The target is taurine dioxygenase from Halalkalibaculum roseum: MLYDDAGFIKEFTDAASDSFSQFAERYEKYLLERNETEFRKAGHKIKPVALMIGVNEVVEEYEHAKKLLHNNEPDRKLRKSAEKIRNITEHVISELQDLQE

The starting antibody Fv, numbered sequentially along each chain, is: VH: DVQLQESGPSLVKPSQTLSLTCSVTGDSITNGRWSWIRKFPGNRLEYMGYVNSRGRAAYNPSLKSRISITRDTSKNQYYLDLNSVTTEDTATYYCANLMNDYWGQGTLVTVSA VL: DIVLTQSPATLSVTPGNSVSLSCRASQSVQRRLHWYQQKSHESPRLLIKFASYLMSGIPSRFSGSGSGTDFTLSINSVETEDFGMYFCQQSRTRIATFGGGTKLEIK

All structures and outcomes here are computed predictions, not measurements, and real binding may differ.

The first trial makes the change heavy Asn52→Ser in CDR-H2, where the asparagine lies against target Asp98 and hydrogen-bonds to it. The variant scores above the starting design and becomes the incumbent. Serine keeps the contact without the bond, while light Arg32 gains a salt bridge to target Asp18. Asp98 has other polar partners, so a smaller neighbour may simply let them settle better.

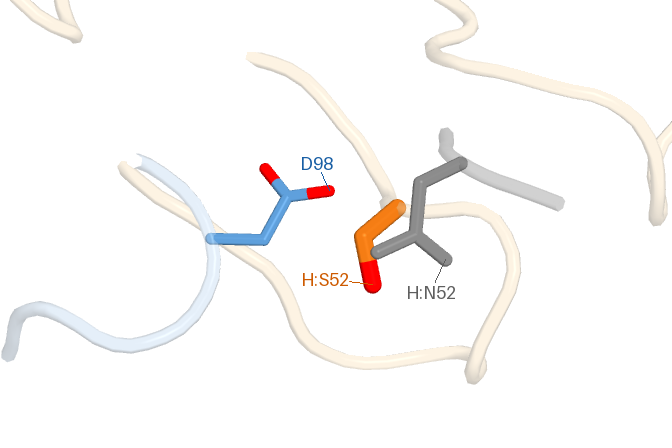
Heavy Asn52→Ser beside target Asp98, with the old side chain gray, the new one orange and the target blue. The close-ups each come from a single predicted structure, whose polar contacts are dashed; a bond that most other predictions lack is treated as absent in the text.

The second trial combines heavy Met99→Arg in CDR-H3, light Arg31→Lys in CDR-L1 and light Tyr53→Phe in CDR-L2. On the target, the methionine touches Glu90, the arginine Glu25, and the tyrosine Arg86 and Glu28, with a hydrogen bond to the latter. The combination is superior by the score, and all three changes are kept. In a shifted pose, heavy Arg99 meets target His91, light Lys31 grazes target Glu28 and Arg86, and light Phe53 covers those two along with target Ala82 and Glu83. Added positive charge plausibly suits this acidic surface, but no single change can be credited.

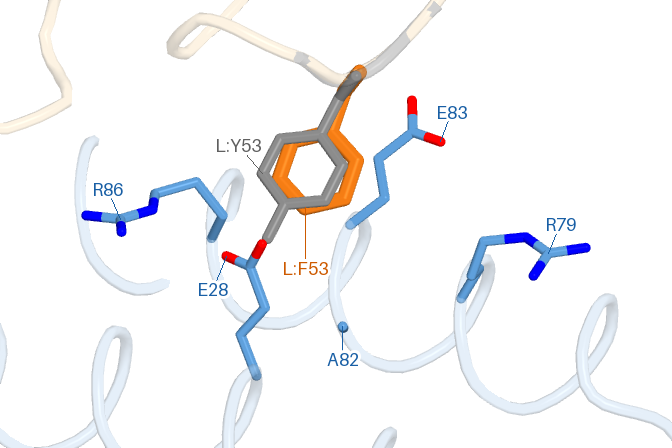
Light Tyr53→Phe among target Glu28, Ala82, Glu83 and Arg86, with the old binder laid onto the new pose.

Light Ala96→Pro alters a CDR-L3 residue with no lasting target contact. It is predicted to stabilize the complex and joins the incumbent. Proline makes no steady contact either, but light Gln30 gains a hydrogen bond to target Ser21, and the light Lys31 backbone gains one to target Glu25. The ring may act indirectly, by restricting its loop's shape.

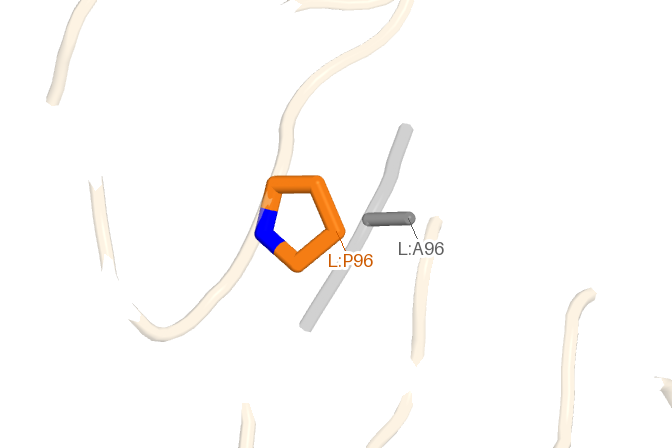
Light Ala96→Pro, with no target residue near enough to draw.

Light Phe50→Glu replaces a CDR-L2 ring resting on target Arg86, Asn87 and Glu90. The result scores far below the incumbent. The pose moves, leaving the glutamate only brushing target Ser21. Losing a broad packing surface and bringing a negative charge near Glu90 probably both contribute.

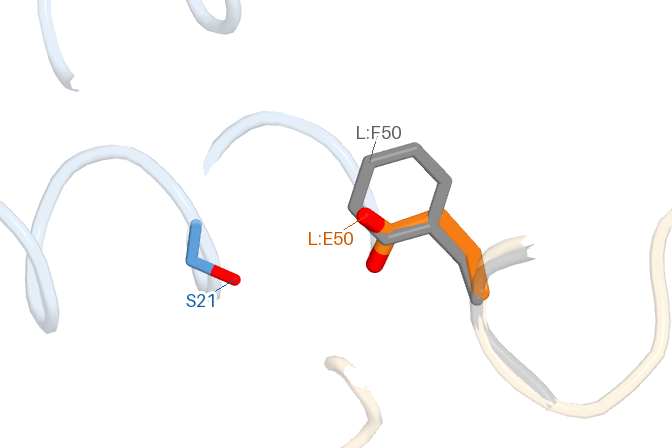
Light Phe50→Glu and target Ser21, with the old binder laid onto the new pose.

Heavy Arg99→Val exchanges a side chain that leans on target His91 and hydrogen-bonds to it. By the score, valine is greatly inferior. It finds no steady partner, presumably because it is too short to reach the helix.

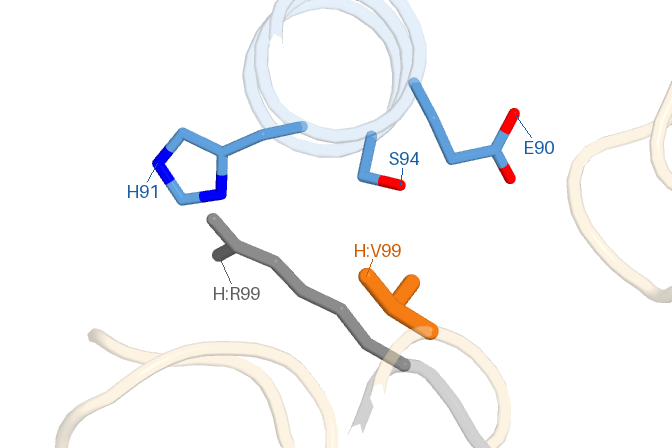
Heavy Arg99→Val near target Glu90, His91 and Ser94.

Heavy Arg99→Tyr puts an aromatic ring at the same contact with target His91. This variant scores below the incumbent. Tyrosine still lies against His91, but hydrogen-bonds to the backbone of target Asn87 instead. Read with valine, this suggests that reach supplies part of arginine's value, and its charge or its bond to His91 the rest.

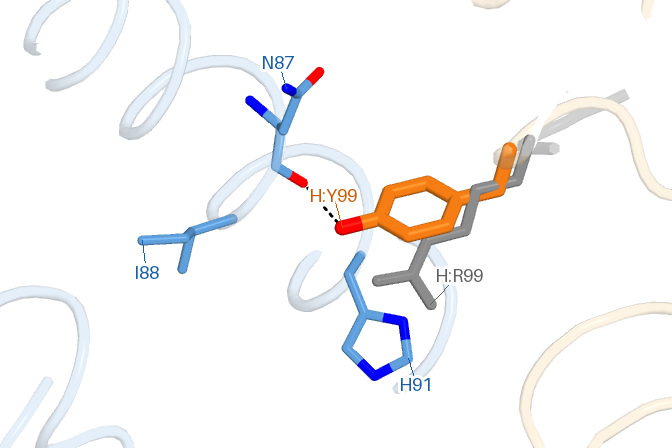
Heavy Arg99→Tyr with target Asn87, Ile88 and His91.

Light Gln30→Phe, Lys31→Tyr and Arg32→Ser come together in CDR-L1. The old residues hydrogen-bond to target Ser21 and Glu25 and form salt bridges with target Glu28 and Glu90. A large destabilization is predicted. The variant cannot be placed reliably, so its contacts are unknown, though removing two positive charges that face glutamates is a likely cost.

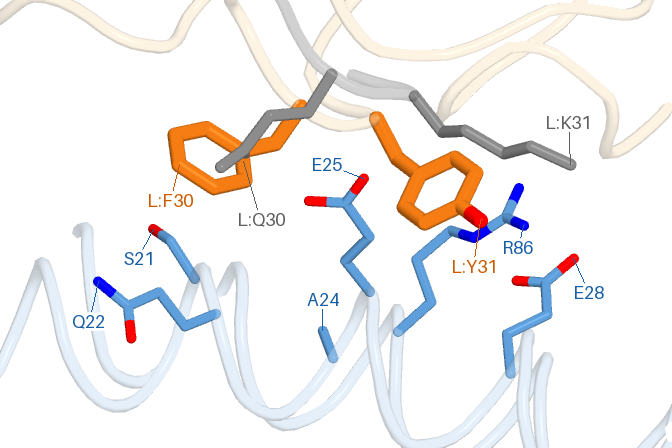
Light Gln30→Phe and Lys31→Tyr near target Ser21, Glu25, Glu28 and Arg86.

The next trial joins heavy Ser52→Asn and Arg54→Thr with light Arg32→Ser. Heavy Ser52 touches target Asp98, heavy Arg54 skims target Asp98 and Leu99, and light Arg32 pairs with target Glu90. The set is inferior by the score. Asparagine recovers its hydrogen bond to Asp98, while the other two new residues have no steady contact. The lost salt bridge may matter, as may undoing the first trial's change.

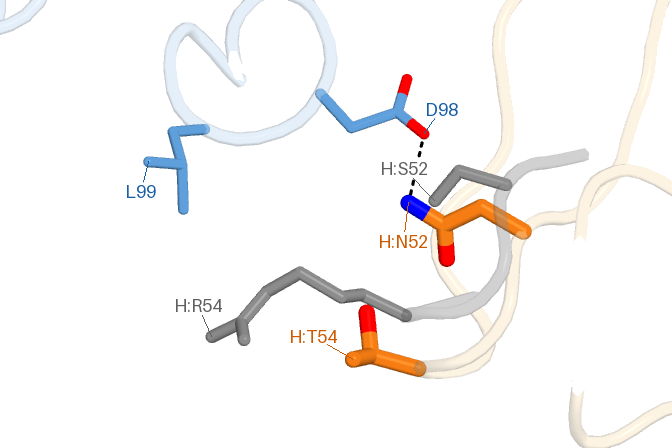
Heavy Ser52→Asn and Arg54→Thr beside target Asp98 and Leu99.

Heavy Tyr50→Asn shortens a CDR-H2 residue that presses against target Asp98 and hydrogen-bonds to it. The design scores far below the incumbent, and no dependable pose emerges. Asparagine can also donate a hydrogen bond, but probably cannot span the same distance.

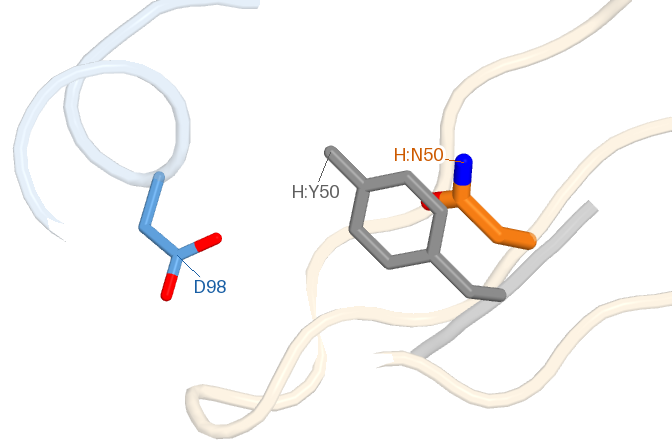
Heavy Tyr50→Asn with target Asp98.

Heavy Ser53→Lys is tried with light Lys31→Tyr and Ser91→Gly. The heavy and light serines hydrogen-bond to target Glu95 and Glu90 respectively, and light Lys31 engages target Glu25 and Glu28. Together the changes are predicted to destabilize the complex greatly. The new lysine merely touches Glu95, and glycine scarcely reaches Glu90. Tyrosine lies against target Glu25 and Arg86 and bonds to Glu90, which apparently does not repay the lost hydrogen bonds and Glu28 salt bridge.

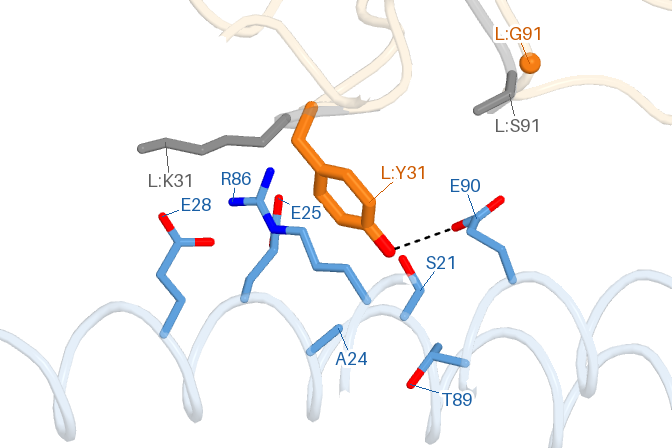
Light Lys31→Tyr and Ser91→Gly among target Glu25, Glu28, Arg86 and Glu90.

Light Lys31→Tyr and Ser91→Gly recur with heavy Arg56→Lys, whose arginine lightly contacts target Asp98 through Glu101. This variant is far inferior by the score. Lysine only grazes Glu101, tyrosine again rests on target Glu25 and Arg86, and glycine has no lasting contact. The shared light-chain pair is the likely cause in both trials, although its members are not tested separately.

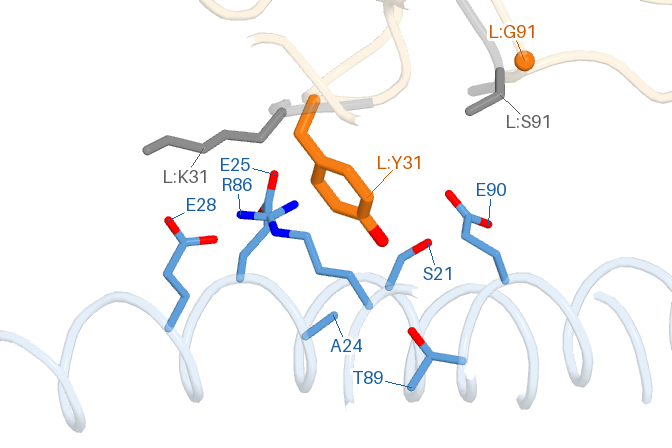
Light Lys31→Tyr and Ser91→Gly with target Ser21, Glu25, Glu28, Arg86 and Glu90.

Heavy Tyr50→Leu puts an aliphatic side chain where the phenol touches and hydrogen-bonds to target Asp98. It scores far below the incumbent. Leucine hardly reaches Asp98 and has no hydroxyl to offer. With the asparagine result, this suggests the site needs length and a hydrogen-bond donor together.

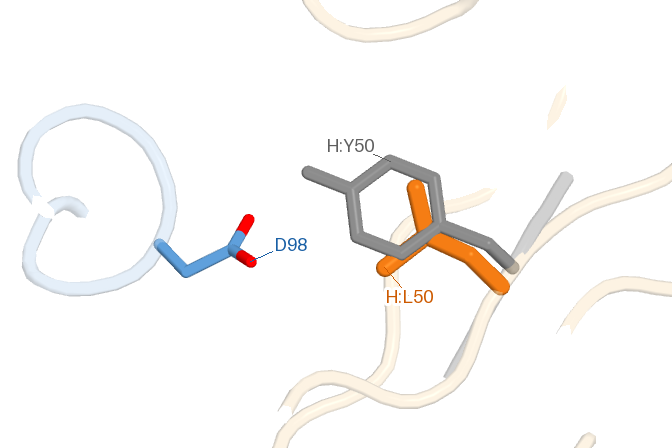
Heavy Tyr50→Leu beside target Asp98.

Heavy Tyr50→Lys and Ser52→Tyr, both at contacts with target Asp98, accompany light Ser91→Arg, at a hydrogen bond to target Glu90. The prediction is a much less stable complex, with no trustworthy pose. Positive charge near acids is evidently not enough; large replacements for two serines may crowd the interface, and the heavy Tyr50 ring is gone too.

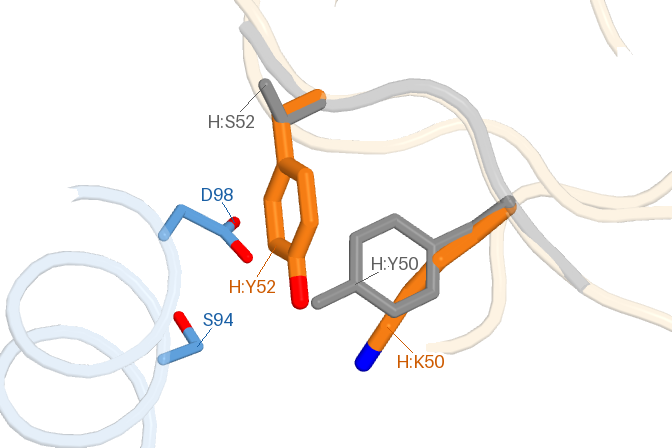
Heavy Tyr50→Lys and Ser52→Tyr near target Ser94 and Asp98, with the variant laid onto the earlier design's pose.

Another trial combines heavy Ser52→Lys and Arg56→Lys with light Arg32→His. The old residues respectively touch target Asp98, skim the target's C-terminal end and pair with target Glu90. By the score, the variant is greatly inferior. Its placement is uncertain, so contacts cannot explain the result, though a mostly neutral histidine would be a poor substitute in a salt bridge.

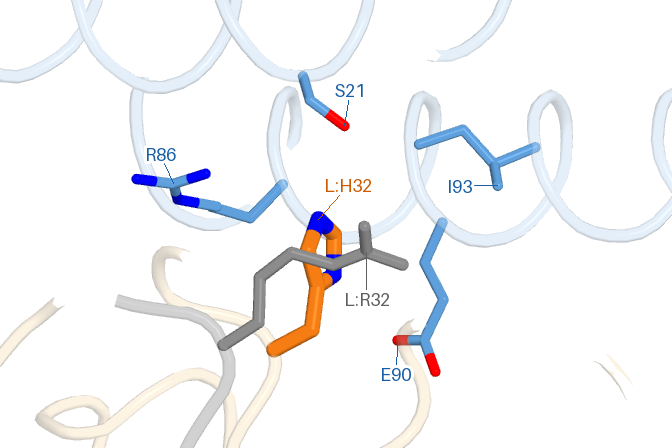
Light Arg32→His among target Ser21, Arg86, Glu90 and Ile93.

Heavy Gly32→Asp adds a side chain at a CDR-H1 position with no steady target contact. The variant scores far below the incumbent. Aspartate finds no partner either, yet the pose shifts: heavy Arg99 leaves target His91 and heavy Tyr50 loses its packing against target Asp98. The loop may need glycine's flexibility, or the acidic target may repel the new charge.

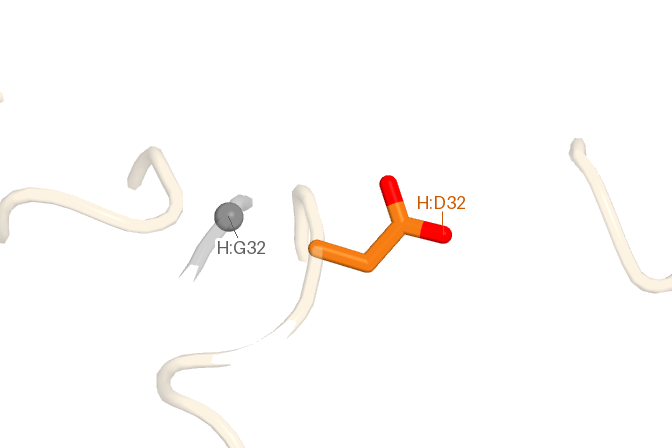
Heavy Gly32→Asp, with no target residue close enough to show.

Light Arg32→Leu substitutes a hydrophobic residue at the salt bridge to target Glu90. The change is predicted to destabilize the complex. Leucine only brushes target Arg86, and light Ser91 loses its bond to Glu90. Light Lys49 takes over the salt bridge, but seemingly does not make up the difference.

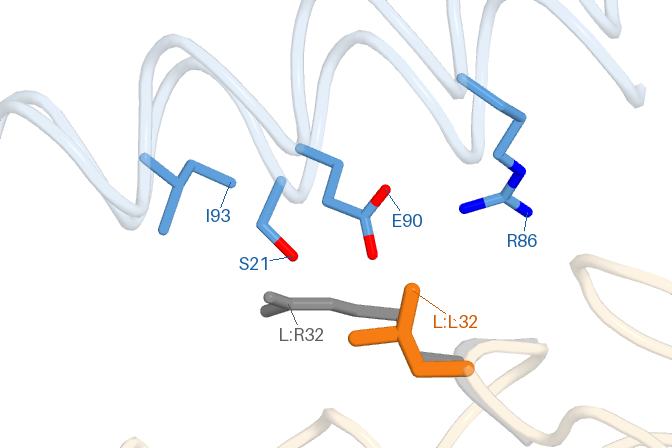
Light Arg32→Leu with target Ser21, Arg86, Glu90 and Ile93.

The best design overall is the incumbent from the third trial, which scores far above the start. It carries heavy Asn52→Ser and Met99→Arg with light Arg31→Lys, Tyr53→Phe and Ala96→Pro.

Its sequence is: VH: DVQLQESGPSLVKPSQTLSLTCSVTGDSITNGRWSWIRKFPGNRLEYMGYVSSRGRAAYNPSLKSRISITRDTSKNQYYLDLNSVTTEDTATYYCANLRNDYWGQGTLVTVSA VL: DIVLTQSPATLSVTPGNSVSLSCRASQSVQKRLHWYQQKSHESPRLLIKFASFLMSGIPSRFSGSGSGTDFTLSINSVETEDFGMYFCQQSRTRIPTFGGGTKLEIK

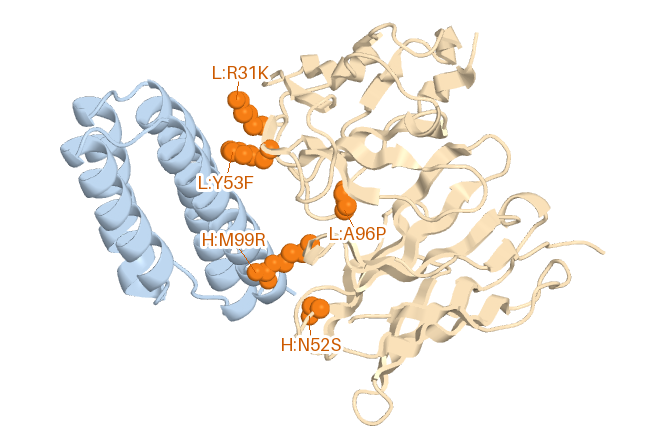
The final complex, with the target pale blue, the binder pale orange and side chains that differ from the start as orange spheres.

The predictions favor a binder that meets this target's acidic helices with well-placed cations and hydrogen-bond donors. Target Asp98 takes salt bridges from heavy Arg33 and light Arg94 and a hydrogen bond from heavy Tyr50, with a small serine alongside at heavy 52. Target Glu90 takes light Arg32 and Ser91, while light Lys31 and Lys49 pair with target Glu28 and Glu83. Heavy 99 is best served by a long donor, arginine, reaching target His91. Phenylalanines at light 50 and 53 supply packing, and away from direct contact, light Pro96 and heavy Gly32 are preferred.

The predictions disfavor acids at light 50 or heavy 32, shorter side chains at heavy 50 or 99, and loss of the charge at light 32. Less certainly, since the changes came in groups, they also disfavor bulk at heavy 52, tyrosine at light 31 and replacement of light Ser91.